# Reading an antibody interface with the RecR Toprim domain

The target is the Toprim domain of recombination protein RecR from Halorhodospira halophila: TLLCVVESSADVFALEQATDFQGLYFVLGGALSPLDGIGPEELGLDRLQQRLEAGEVEEIILATNPTIEGEATAHYVQSLAAERGVRTTRIAHGVP

The starting binder is an antibody Fv: VH: QITLKESGPTLVKPTQTLTLTCTFSGFSLSDADALGSWIRQPPGKALEWLASITSNDKKAYNPSLKSRLTVTKDTSKNQVVLTMTNMDPVDTATYYCARMTFWNPHYWGQGTLVTVSS VL: DIQMTQSPSSLSTSVGDRVTITCRASQDISFLLAWYQQKPGKAPKLLIYDATKLHSGVASRFSGSGSGTDFTFTISSLQPEDVATYFCQQGYVTPTTFGQGTKLEIK

A model of the two together, with the target as the first chain:
């Protein structure tokens, strides 16, 4: 239904404290970083893709950090979702 | 409107150090998605990425040239600086600065031809 | 390093013709591939990013497709102003690498 994508468990805690979000979270455990050699496979984005293909997710909230890595990750997820007809929203997420 | 301008010497002697400065307009290097980059193109040859620097000061260099390259930035002047040591005639190329978004150079400077010869 | 191999290296065709250029990556790069146009003496210009997305201000006759290792760039109807060299670039991992280019000319 509604899935919020975050970089870390700390982000979940921050969002739970700051918002009334009632959906599910997908915790990446990091962000895309070509400079550090962290690609989609290292983040488990294949699992996210499979979840989107299952058709249960209607909207993704992109809550990665406002860093070059976080924006790159949000962009990649947005592309995955668009290909499968899933709506995305990028929130203005400040550094906790 | 985003613009980029390279400045620095156009003629360098072998063994000398090249320093090039790229000045950005219409965009801040402090922006979260900003990646300042240097890319060169020898006459008639493919583009070759040299170095990049992120908004949070993370740096990357082409491994084949890593020992010769240094990239820095000055956010207050909106500038990225490339230093390349021990220049050789094979380093003759047009040097471009670029602003990358999502690891692709979206905006390019006009380039500056640097000739390395005695 | 990821090697980007383009085909053909040069191409000569007529105004109005459909142009197809291919790019193959030596390993899976997902959709993180871009296409550029470079005219003599000028800086490259981004046309397509993320394999299929048209950059702002780019004519709709340009398109891209593919994912993984095999990518295609298409000009649906060649115009005189499209004479240039075209090349691909992977943005998956450093060092970001470029194809050798395809020189496009009009007969």
């Amino acid at each position: 239904t509604l899935l919020c994508v975050v970089e870390s468990s700390a982000d979940v805690f921050a969002l739970e404290q700051a918002t009334d979000f009632q959906g599910l979270y997908f915790v990446l455990g990091g962000a895309l970083s070509p400079l550090d050699g962290i690609g989609p496979e290292e983040l488990g984005l294949d699992r996210l893709q499979q979840r989107l293909e299952a058709g249960e997710v209607e909207e993704i909230i992109l809550a990665t950090n406002p860093t070059i890595e976080g924006e790159a990750t949000a962009h990649y997820v947005q592309s995955l979702a668009a290909e499968r007809g899933v709506r995305t929203t990028r929130i203005a997420h400040g550094v906790p | 409107q985003i613009t980029l301008k390279e400045s620095g010497p156009t003629l360098v002697k072998p063994t000398q150090t090249l320093t090039l400065t790229c000045t950005f307009s219409g965009f801040s290097l402090s922006d979260a998605d900003a990646l300042g980059s240097w890319i060169r193109q020898p006459p008639g040859k493919a583009l070759e990425w040299l170095a990049s620097i992120t908004s949070n000061d993370k740096k990357a260099y082409n491994p084949s040239l890593k020992s010769r390259l240094t990239v820095t930035k000055d956010t207050s002047k909106n500038q990225v600086v490339l230093t390349m040591t021990n220049m050789d005639p094979v380093d003759t190329a047009t040097y471009y600065c670029a602003r990358m978004t999502f690891w692709n150079p979206h905006y390019w400077g006009q380039g500056t031809l640097v000739t390395v010869s005695s | 390093d990821i090697q980007m191999t383009q085909s053909p290296s040069s191409l000569s065709t007529s105004v109005g013709d459909r142009v197809t250029i291919t790019c193959r990556a030596s390993q899976d790069i997902s959709f993180l591939l871009a296409w550029y146009q470079q005219k003599p003496g000028k800086a490259p210009k981004l046309l397509i990013y993320d394999a299929t997305k048209l950059h702002s201000g780019v004519a709709s006759r340009f398109s891209g497709s593919g994912s993984g290792t095999d990518f295609t760039f298409t000009i649906s109807s060649l115009q005189p102003e499209d004479v240039a060299t075209y090349f691909c670039q992977q943005g998956y991992v450093t060092p970001t690498t470029f194809g050798q280019g395809t020189k496009l000319e009009i007969k």

The site is largely helical. One side presents target P34 and L35, followed by an acidic stretch containing D36, E41 and E42. The other is a target helix bearing I68, E69, A72, H75, Y76 and S79. At the start, heavy W103 rests on target P34 and L35, heavy K58 forms salt bridges with target D36 and E69, and heavy F102 and light F31 lie along the helix.

Antibody residues are marked heavy or light and numbered sequentially along each chain. Structures and binding changes alike come from a model's assessment of each variant, not from measurement.

## The aromatic contacts and their neighbors

Carrying heavy A34S and heavy F102W, the first candidate is predicted to bind less well than the start. Heavy A34 only grazes target I68, while heavy F102 sits against target E71, A72 and H75. The model cannot place the mutant reliably, so its contacts are unknown. Tryptophan may be too bulky here, but its effect cannot be separated from the serine's.

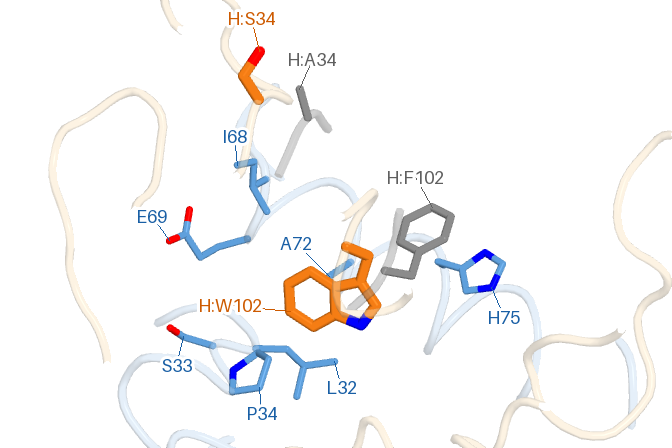
Heavy F102W and A34S, with old side chains in gray, new ones in orange, and target residues including I68, A72 and H75 in blue. These views use one predicted model apiece and draw its polar contacts as dashes; the text goes by what most predictions agree on, which may be fewer bonds.

After heavy T54V, heavy F102L and light F31Y, the antibody is expected to bind more loosely. All the original residues meet the target helix: heavy T54 at I68, heavy F102 around A72, and light F31 at Y76 and S79. The mutations respectively remove a hydroxyl, remove an aromatic ring and add a hydroxyl. Without a dependable bound structure, none can be singled out.

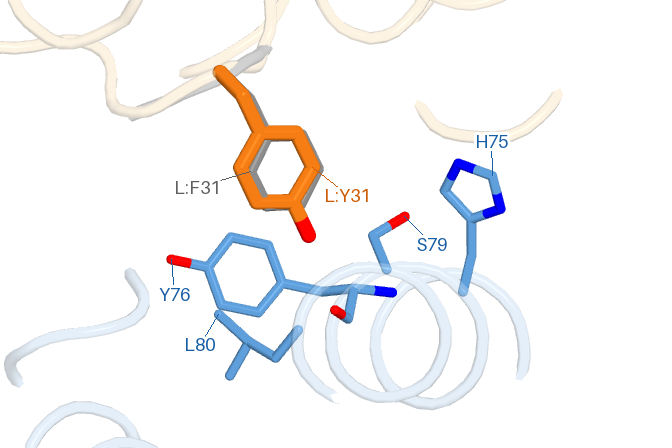
Light F31Y, overlaid on the earlier design's pose, near target H75, Y76, S79 and L80.

The next candidate tries light D50R, and modelled binding drops. Light D50, in CDR-L2, lies against target H75 and hydrogen bonds to it. The arginine's placement is uncertain, but a long, positive side chain is plausibly a poor substitute for a short carboxylate that can accept a hydrogen bond from histidine.

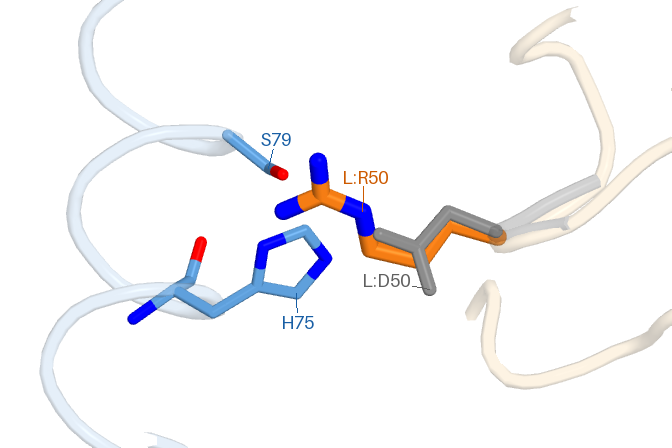
Light D50R, overlaid on the earlier design's pose, beside target H75 and S79.

When heavy W103F, light V93R and light T94L are applied, binding is predicted to weaken. The original residues gather around target P34 and L35: heavy W103 covers both, light V93 brushes the proline, and light T94 bonds to the proline's backbone while touching the leucine. A smaller ring or a lost hydroxyl could matter, but no reliable structure settles the question. The start remains the best design so far.

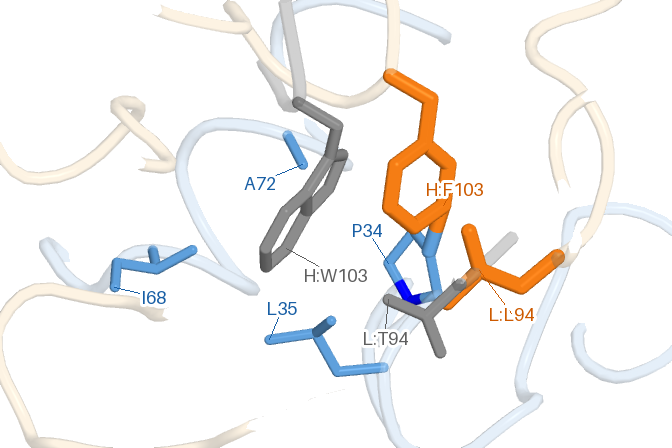
Heavy W103F and light T94L with target P34, L35, I68 and A72.

## The heavy chain beside target I68

Given heavy T54D, predicted binding rises. The CDR-H2 threonine touches target I68, whereas the aspartate reaches target L35 as well. Meanwhile, light T94 loses its contact with that leucine, and the new carboxylate sits near the like charge of target E69. These mixed changes do not clearly explain the gain. The mutation is carried forward.

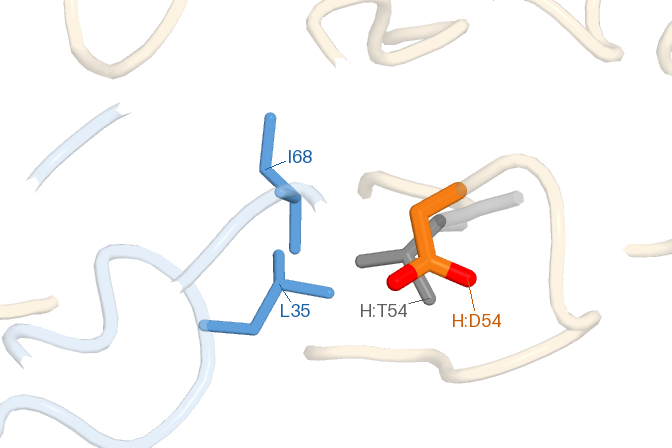
Heavy T54D beside target L35 and I68.

Carrying heavy A32S, the antibody is about level with the best design so far in computed binding. Both residues lie against target P66 and T67 and make a backbone hydrogen bond with target I68. Serine adds a hydrogen bond to target E71, which may only repay the cost of taking these polar groups away from water. Alanine stays.

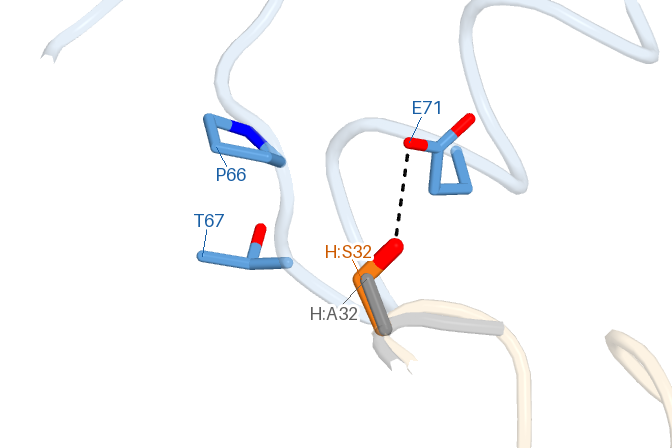
Heavy A32S with target P66, T67 and E71.

## The light chain along target P34 to E42

After light T96Y, the antibody is predicted to bind tighter. This CDR-L3 threonine has no consistent target contact, and the tyrosine only skims target P34. Elsewhere, heavy K58 settles against target D36 and heavy W103 against target H75, while heavy A32 loses its packing and backbone bond. The ring may therefore act indirectly, by adjusting how the antibody sits. The mutation is kept.

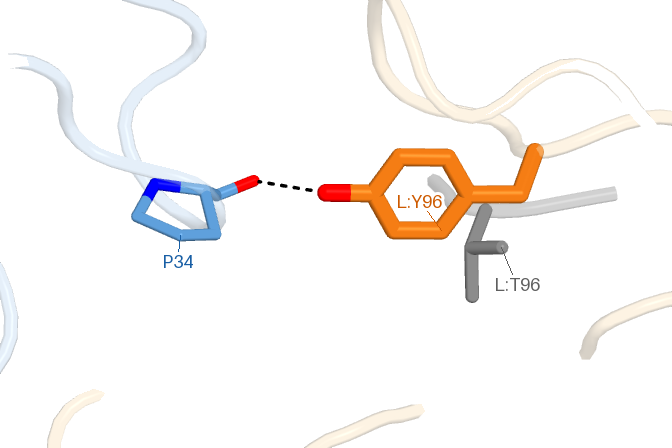
Light T96Y near target P34.

The next candidate combines heavy N56M with light S30I, and binding falls in the model. Heavy position 56 stays clear of lasting contact with either side chain. Light S30 hydrogen bonds to target Y76, whereas isoleucine leans on target P40 instead. Heavy L35 gains contact with target I68, and heavy K58 loses its packing against target D36. The missing hydrogen bond is one possible cause, but the pair does not isolate it. Neither mutation is kept.

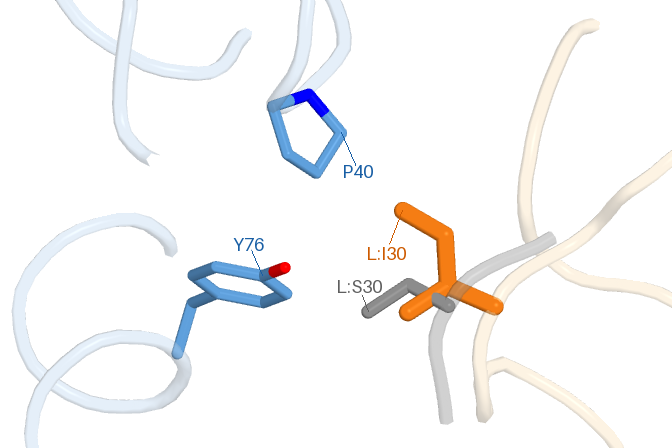
Light S30I with target P40 and Y76.

When light V93R and light T94L are applied, binding is expected to strengthen. Light V93 makes no stable contact in the best design so far, but arginine reaches target E41 and E42 and forms salt bridges. Light T94 now only grazes target P34, while leucine nestles against target L35. Both changes make chemical sense, matching positive charge to an acidic patch and a nonpolar side chain to a nonpolar one. Both are carried forward.

The same pair fares worse in the earlier candidate containing heavy W103F. That casts suspicion on the phenylalanine, although that candidate also lacks heavy T54D and light T96Y.

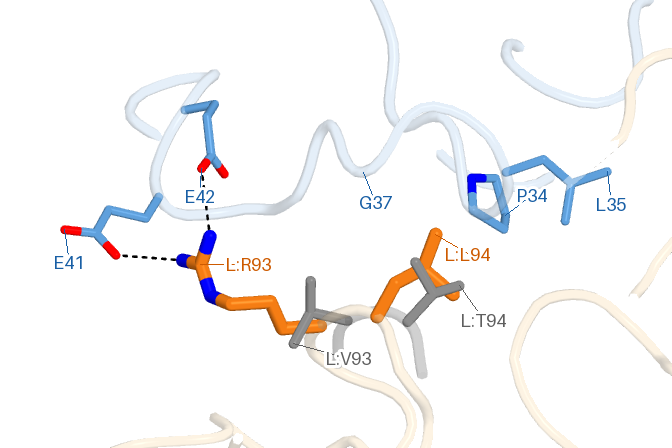
Light V93R and T94L with target P34, L35, E41 and E42.

## CDR-H1 and CDR-L1

Given heavy A32F, heavy L35M and light L32R, predicted binding drops sharply. Heavy A32 scarcely meets target I68, while phenylalanine spreads over target P66, T67 and E71. Heavy M35 retains the leucine's contact with target L35 and adds target P34 and I68. Light R32 lies on target Y76 as its predecessor does, and light Y92 gains a hydrogen bond to target E41.

These richer contacts do not explain the large loss. Crowding by the ring or partial burial of the arginine's charge might contribute. The candidate is set aside.

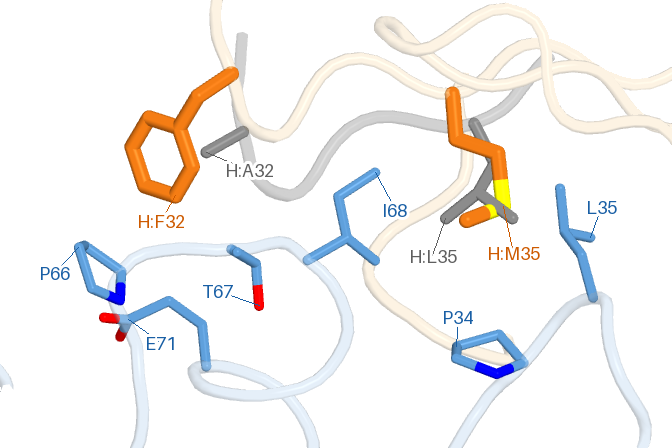
Heavy L35M and A32F with target P34, L35, P66, T67, I68 and E71.

Carrying light S30V, the antibody is essentially unchanged in predicted binding. Serine touches and hydrogen bonds to target Y76, whereas valine hardly reaches it. The bond thus seems dispensable here, suggesting that the earlier loss with light S30I owes more to isoleucine's bulk or the accompanying heavy N56M. Serine stays.

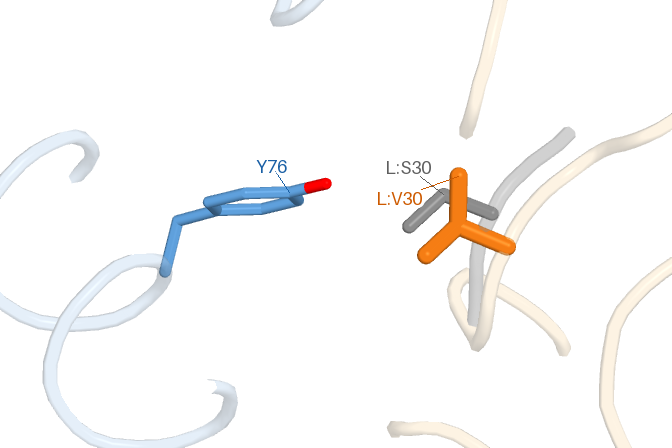
Light S30V beside target Y76.

## Around target L35 and S79

After heavy L35R, heavy I53F and light K53T, the antibody is expected to bind tighter. Heavy position 35 goes from resting on target L35 to merely brushing it, heavy position 53 remains marginal, and light position 53 gives up its hydrogen bond to target S79.

Other residues shift too. Heavy F102 leaves target E71 and gains target L32, P34 and I68. Heavy D54 releases target I68, and heavy K58 loses its salt bridge to target E69. A more nonpolar seat for heavy F102 may help, though no single mutation can take the credit. All three are carried forward.

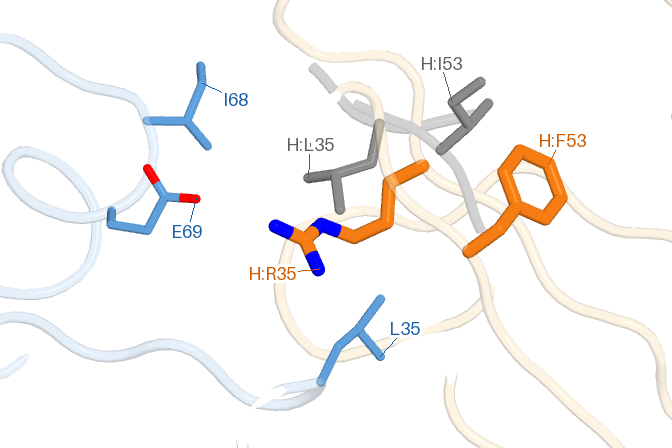
Heavy L35R and I53F near target L35, I68 and E69.

The next candidate tries the reversion light T53K, and modelled binding holds steady. Threonine has no persistent target contact, and the restored lysine only just reaches target S79. This points to the heavy chain mutations as the source of the preceding gain. Threonine is retained.

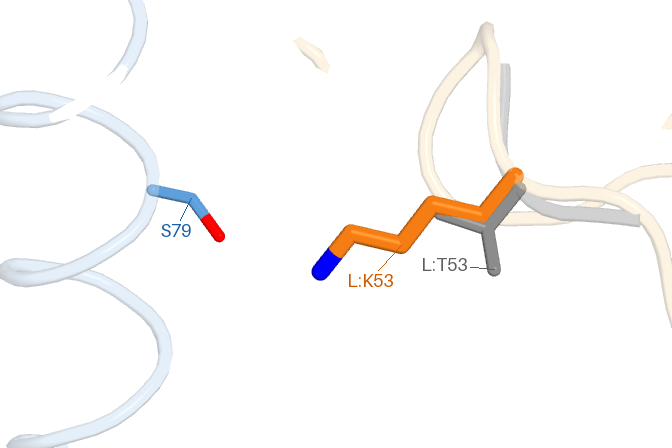
Light T53K near target S79.

When heavy R35H is applied, binding is predicted to remain much the same. Either side chain only brushes target L35. With histidine, heavy F102 returns to target E71 and gives up its recent nonpolar contacts, while heavy D54 and K58 regain target I68 and E69, respectively. Since both arrangements fare alike, the shift of heavy F102 is probably not enough to explain the earlier gain. Arginine stays.

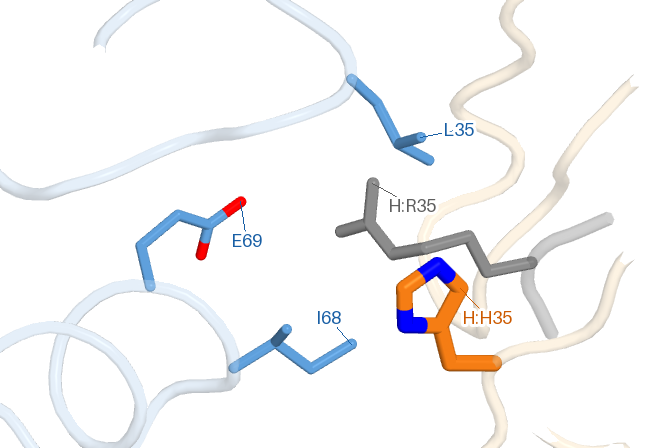
Heavy R35H with target L35, I68 and E69.

Given light L94S, computed binding drops. Leucine presses against target L35, whereas the small, polar serine makes no lasting contact. Light Y96 gains a hydrogen bond to the backbone of target P34, apparently too little to compensate. This single mutation supports a role for nonpolar packing at light position 94, and leucine is retained.

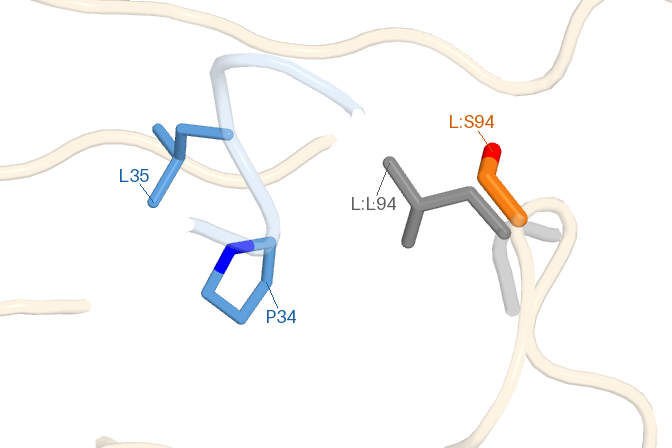
Light L94S beside target P34 and L35.

## The whole interface

The best design overall is: VH: QITLKESGPTLVKPTQTLTLTCTFSGFSLSDADARGSWIRQPPGKALEWLASFDSNDKKAYNPSLKSRLTVTKDTSKNQVVLTMTNMDPVDTATYYCARMTFWNPHYWGQGTLVTVSS VL: DIQMTQSPSSLSTSVGDRVTITCRASQDISFLLAWYQQKPGKAPKLLIYDATTLHSGVASRFSGSGSGTDFTFTISSLQPEDVATYFCQQGYRLPYTFGQGTKLEIK

It carries heavy L35R, I53F and T54D with light K53T, V93R, T94L and T96Y. It is predicted to bind far better than the start, and its interface is modelled with confidence.

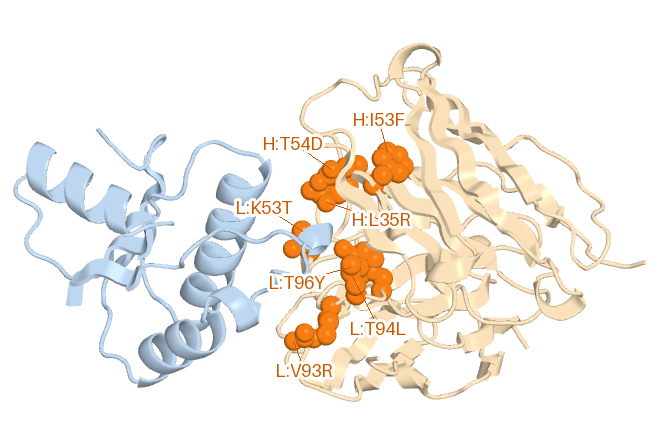
The final complex, with the target in pale blue, the antibody in pale orange, and side chains that differ from the start as orange spheres.

The predictions favor a binder that surrounds target L35, here with light L94 and heavy S52, D54, K58 and A60. Light position 94 does better with leucine than with serine, and heavy position 54 with aspartate than with threonine. Positive side chains suit the neighboring acidic stretch, where light R93 pairs with target E41 and E42 and heavy K58 with target D36.

Aromatic rings carry much of the rest. Heavy F102 and W103 cover target L32 and P34, light F31 lies on target Y76, S79 and L80, and light Y92 meets target P40 and E41. Light Y96 appears to help indirectly, as does heavy F53 combined with arginine or histidine at heavy position 35.

The predictions disfavor arginine at light position 50, serine at light position 94 and, especially, the combination of heavy A32F, heavy L35M and light L32R. They also suggest leaving heavy F102, heavy W103 and light F31 intact, although these are only mutated alongside other residues. Extra contacts or hydrogen bonds alone are an unreliable guide to better predicted binding.